# A nanobody against undecaprenyl-phosphate 4-deoxy-4-formamido-L-arabinose transferase

The surface that the nanobody covered on this bacterial enzyme, undecaprenyl-phosphate 4-deoxy-4-formamido-L-arabinose transferase, centred on the exposed face of a helix and its neighbouring loops. It combined nonpolar side chains, several basic residues and backbone groups available for hydrogen bonding.

Target sequence: MVFGNDQPVLVSLIIPVYNEEATLAEVVARVYAVNLGNFAREVVVCDDGSSDGTSRIITELRARYPELKTYVAPINFGKGAAVRVGMSLASGDIIMVQDADLELDPADIPQVLAPFADPAVKVVYGSRYLRSSRKGARANRWANRFLTWLTNVLYGGKLTDMETAYKAFRREVLEGIRLRSVRFDFEPEVTAKILRACYRIVEVPVSYQPRTAAQGKKMAWGDGFDAIYTLFRWRFLGR

Starting nanobody: QVQLQESGGGLVQPGGSLRLSCAASGTTISFNALGWYRQAPGKERELVASILAWDLPIYAESVEGRFTISRDNVKNTLYLQMNSLKPEDTAMYYCRDMKYDSWGQGTQVTVSS

All structures and outcomes came from computing and comparing interfaces, not from measurement. Numbering is sequential along each chain and follows no antibody scheme.

The binder's CDR2 supplied most of the starting interface. Its L52, A53 and L56 lay along the target helix, W54 reached toward target M87 and L179, and I58 met target F77. F31 and A33 of CDR1 and K99 of CDR3 completed the footprint. Each trial was compared with the reference, the best design up to that point.

## Trial 1: L52V + D55N

The bottom line on L52V + D55N was improved predicted binding. Valine kept leucine's contact with target V85 but no longer reached S88, and binder A53 shifted its packing from target S88 to R84. Binder D55 had only grazed R84, and asparagine found no lasting partner. These contacts did not explain the gain or assign it to either substitution. The pair became the reference.

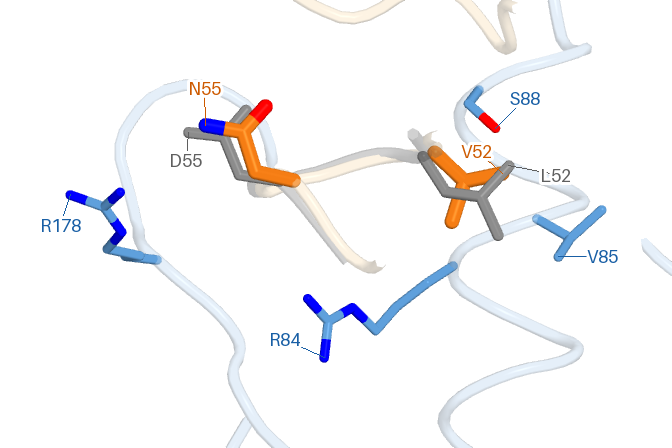
L52V + D55N near target R84, V85 and S88, with old side chains in gray, new ones in orange and target residues in blue. In every panel, a dashed line is a polar contact in that particular model; the text goes by what most predictions agree on, which may be fewer bonds.

## Trial 2: W54F

Introducing W54F left the predicted affinity about the same. Phenylalanine, lacking the indole NH, gave up a hydrogen bond to the backbone of target I177. It still lay against target M87, R178 and L179, and its backbone still bonded to R84, suggesting that aromatic packing mattered more than the lost bond. The reference retained W54.

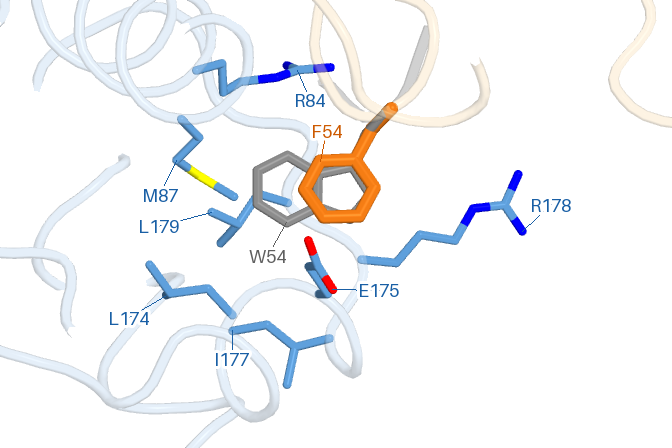
W54F among target R84, M87, I177, R178 and L179.

## Trial 3: A53S + I58P

When A53S + I58P was evaluated for binding, the prediction was strongly unfavorable. Binder A53 had rested on target R84, and I58 had covered target P74 and F77. The variant could not be placed reliably, so its contacts were unknown. Proline may have distorted CDR2, but its effect could not be separated from that of serine.

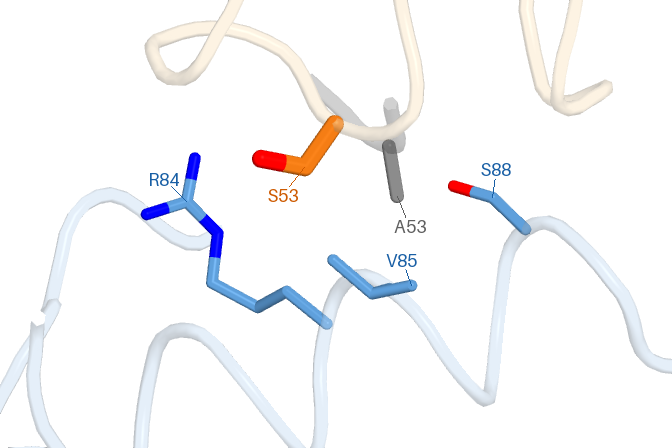
A53S beside target R84, V85 and S88.

## Trial 4: A53Y

For A53Y, the computed verdict was a greatly impaired binder. Tyrosine reached beyond alanine's partner, target R84, to touch M87 and L179 and bond to the backbones of L174 and I177. Meanwhile binder W54 lost its packing against R84 and M87, and binder F31 also left M87. The large ring probably made its contacts at its neighbours' expense.

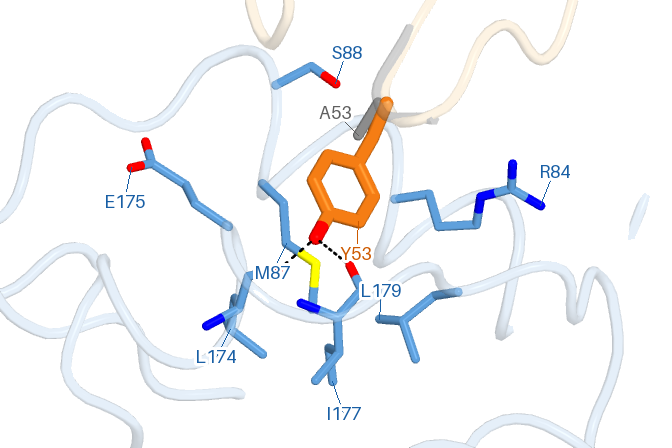
A53Y among target R84, M87, L174, I177 and L179.

## Trial 5: V52S + L56F

In the V52S + L56F mutant, predicted binding was sharply diminished. Binder V52 had touched target V85, while L56 had fitted against target A81, R84 and V182. No dependable arrangement emerged for the variant. Serine may have offered too little nonpolar surface, or the rigid phenyl ring may have fitted poorly in leucine's place.

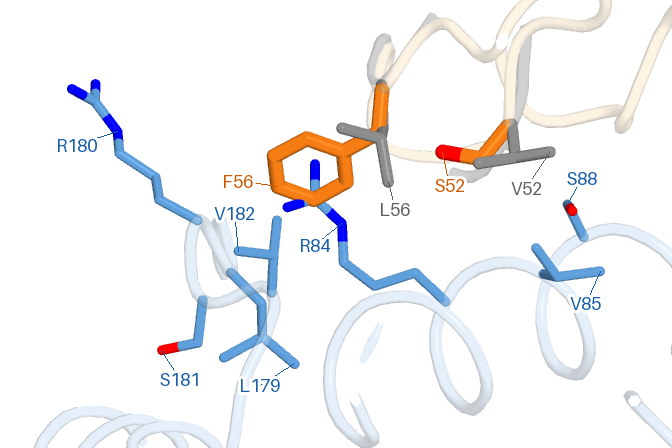
V52S + L56F laid onto the earlier design's pose, near target R84, V85 and V182.

## Trial 6: V52Y + K99N

The net result of V52Y + K99N was better predicted binding. Tyrosine spanned target V85 and S88, where valine had reached only V85. Asparagine exchanged lysine's contacts, including those with target L89, A90 and S91, for a hydrogen bond to the S88 backbone, and it removed a positive charge near target R171. Binder A33 lost its hold on S88. Both substitutions entered the reference, although this trial alone could not divide the credit.

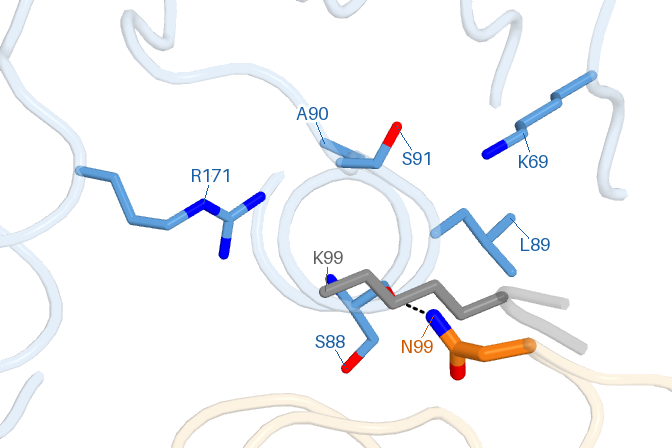
K99N near target S88, L89, A90, S91 and R171.

## Trial 7: Y52F

Putting Y52F into the binder roughly maintained its computed affinity. Phenylalanine preserved the packing against target V85 and S88 and also met target Y71. The hydroxyl therefore appeared dispensable, with the ring providing the useful surface. Y52 stayed in the reference.

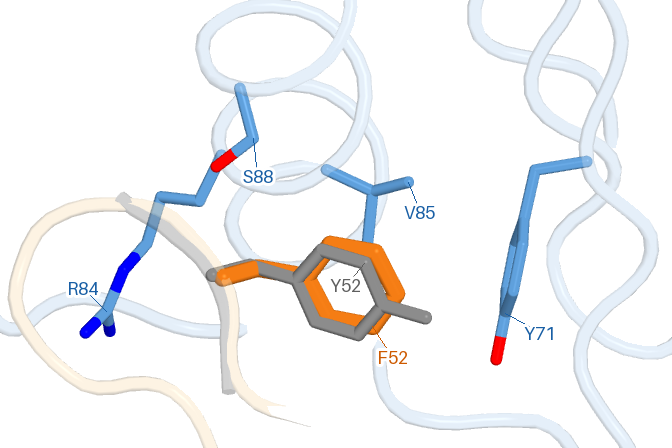
Y52F beside target Y71, V85 and S88.

## Trial 8: F31M + N32H

The effect of F31M + N32H on binding was predicted to be neutral. Methionine kept the backbone hydrogen bond to target S88 and lay against M87, whereas phenylalanine had lain against E175. Binder position 32 only brushed S88 with either side chain. This part of CDR1 seemed tolerant, and neither substitution was carried forward.

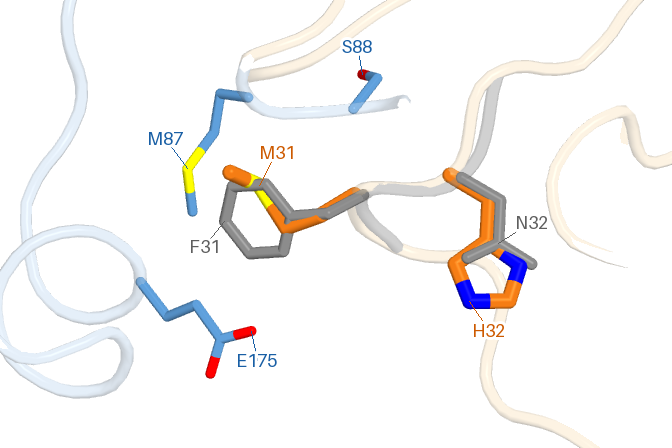
F31M + N32H near target M87, S88 and E175.

## Trial 9: Y52H + L56A

The Y52H + L56A variant was judged a far weaker binder in the prediction. Binder Y52 had covered target V85 and S88, and L56 had covered target A81 and R84. The variant had no trustworthy placement. A more polar ring and a shortened side chain plausibly left the helix poorly covered, though either could have dominated.

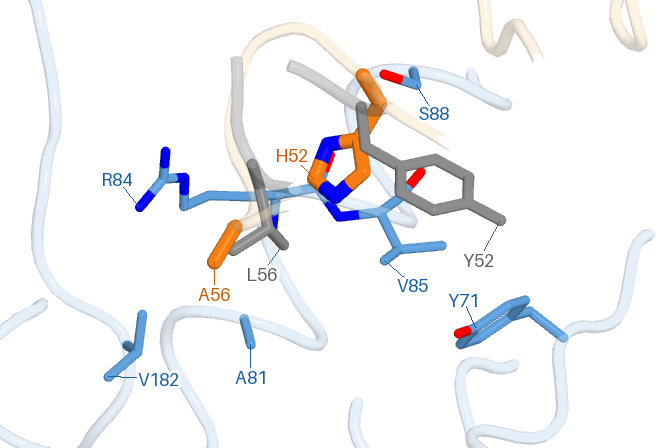
Y52H + L56A laid onto the earlier design's pose, near target A81, R84, V85 and S88.

## Trial 10: Y52T + N99R

With Y52T + N99R, modelled binding was greatly diminished. Threonine touched target V85 but lost tyrosine's contact with S88. Arginine replaced asparagine's bond to S88 with contacts to target K69, L89 and A90, bringing its charge close to R171. Binder A33 regained its backbone bond to S88, while F31 and A53 lost theirs. Loss of the ring, charge repulsion or both may have outweighed the new contacts.

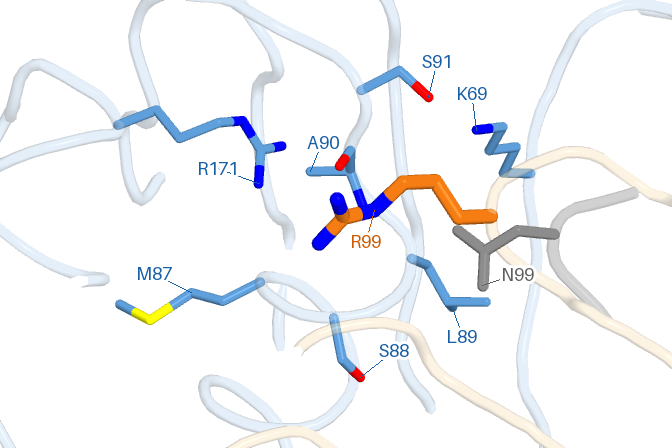
N99R near target K69, L89, A90 and R171.

## Trial 11: Y52V + N55D

On balance, Y52V + N55D gave poorer predicted binding. Valine lay against target R84 and V85 but fell short of S88, and binder position 55 went from glancing contact with R84 to no persistent contact. Elsewhere, binder S50 gained a hydrogen bond to target Y71, and binder F31 left target E175. The missing ring was a plausible cause, but the restored negative charge could not be excluded.

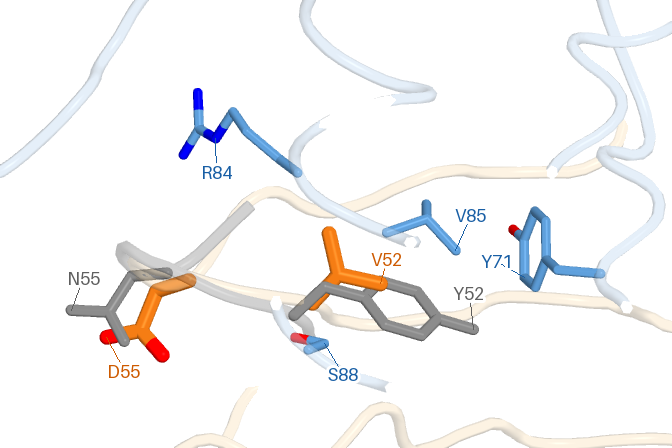
Y52V + N55D near target Y71, R84, V85 and S88.

## Trial 12: N99K

Introducing N99K raised the predicted affinity. In place of asparagine's bond to target S88, lysine ran along L89 and S91 and bonded to the A90 backbone. Binder A33 recovered its backbone pairing with S88 and packed against S88 and L89, while binder F31 and A53 released their bonds to S88. This fit apparently outweighed any repulsion from target R171.

The variant became the reference. It differed from the trial 1 design only by V52Y, so the gain in trial 6 could now be traced to tyrosine.

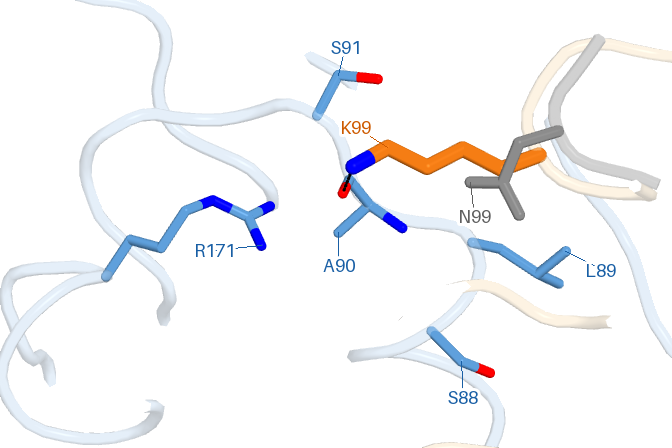
N99K beside target S88, L89, A90, S91 and R171.

## Trial 13: Y52S + W54L

Evaluation of Y52S + W54L returned a strongly unfavorable binding prediction. Binder Y52 had rested on target Y71, V85 and S88, and W54 on a broad patch including target M87, L174 and L179. No credible complex was obtained for the variant. Removing both rings probably sacrificed too much packing, but their separate shares were unknown.

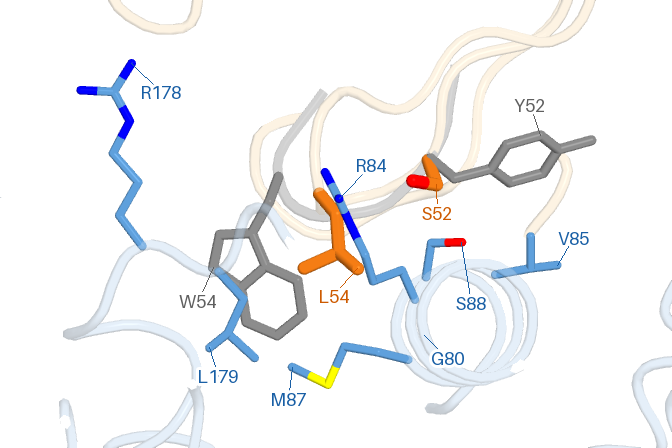
Y52S + W54L laid onto the earlier design's pose, near target R84, V85, M87 and L179.

## Trial 14: I58Y

The computed verdict on I58Y was a roughly equivalent binder. Tyrosine covered target P74 and F77 as isoleucine had, while binder Y52 gained a hydrogen bond to target Y71 and lost its packing against S88. This patch seemed to accept either aliphatic or aromatic surface. The reference kept I58.

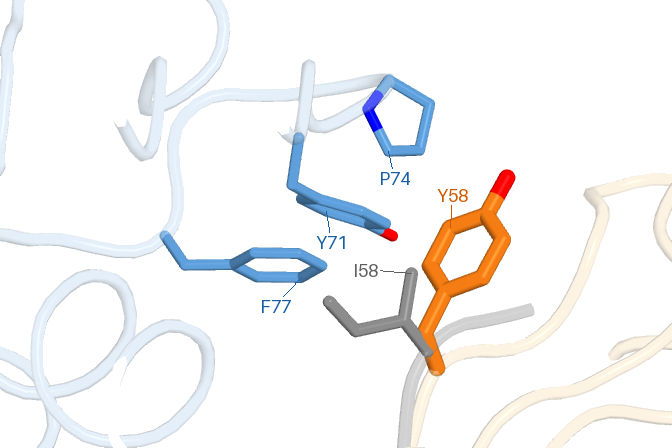
I58Y beside target Y71, P74 and F77.

## Trial 15: Y52V + K99R

The Y52V + K99R mutant showed diminished predicted binding. Of tyrosine's target partners, valine retained only V85, and binder A53 lost its packing against target M87 and S88. Arginine preserved lysine's contacts with target L89 and A90, lost S91 and added hydrogen bonds to K69 and S88, still close to R171. The added bonds apparently did not repay the lost packing, although neither substitution was tested alone.

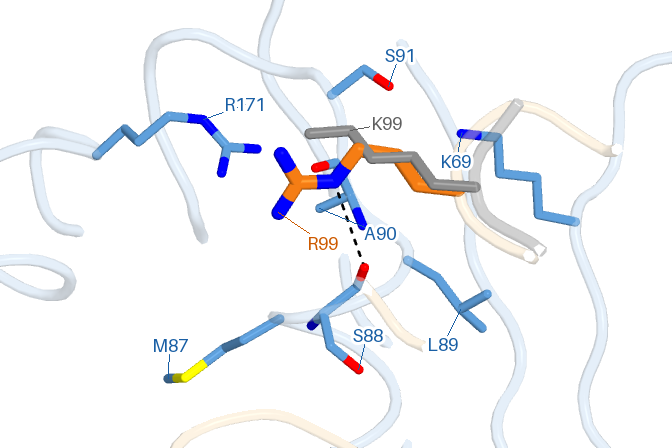
K99R near target K69, S88, L89, A90 and R171.

## Trial 16: K99F

The bottom line on K99F was much poorer predicted binding. Lysine had combined packing against target L89 and S91 with a hydrogen bond to the A90 backbone. The variant could not be positioned with confidence. Phenylalanine removed the like charge near target R171, but a rigid side chain with no hydrogen-bond donor was probably ill suited to this loop.

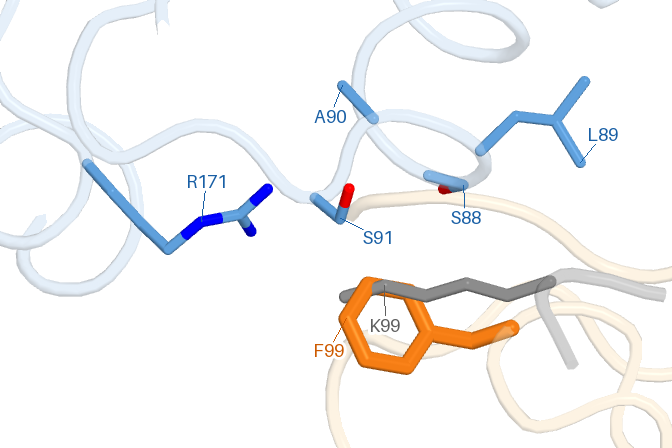
K99F near target L89, A90, S91 and R171.

## The resulting design

The best design overall came from trial 12 and differed from the start by L52Y + D55N. It was predicted to bind far better than the starting nanobody, through a confidently modelled interface.

Final sequence: QVQLQESGGGLVQPGGSLRLSCAASGTTISFNALGWYRQAPGKERELVASIYAWNLPIYAESVEGRFTISRDNVKNTLYLQMNSLKPEDTAMYYCRDMKYDSWGQGTQVTVSS

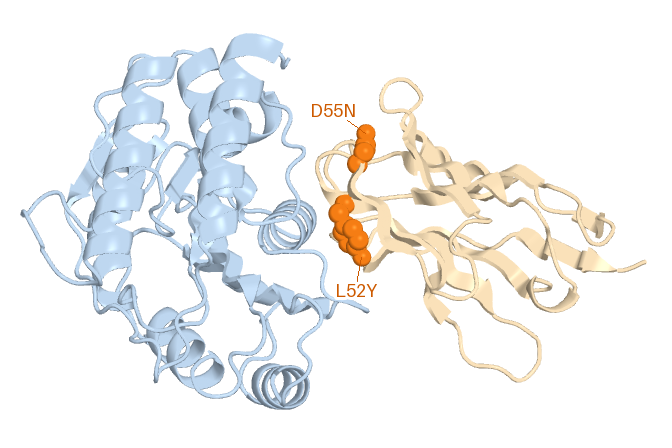
The whole final complex, with the target in pale blue, the binder in pale orange and the side chains of L52Y + D55N as orange spheres.

## What the target wanted from a binder

The predictions favored a CDR2 that laid nonpolar surface along the target helix. Binder position 52 did best with tyrosine or phenylalanine against target Y71, V85 and S88, and position 54 accepted tryptophan or phenylalanine against target M87, R178 and L179. Between them, a small alanine at 53 appeared to leave room for its neighbours. Isoleucine or tyrosine served at 58. Leucine at 56 covered target A81 and R84 and was worth keeping, though it was replaced only in paired trials. Asparagine at 55 was retained without a demonstrated contribution of its own.

Outside CDR2, the predictions favored lysine at binder position 99, a long, flexible donor to the target A90 backbone, despite nearby R171. It was accompanied by backbone pairing between binder A33 and target S88.

The clearest things to avoid in the binder were tyrosine at 53 and phenylalanine or, less severely, asparagine at 99. Serine, threonine or histidine at 52, leucine at 54, alanine or phenylalanine at 56, proline at 58 and arginine at 99 appeared only in disfavored pairs, which left their individual effects uncertain.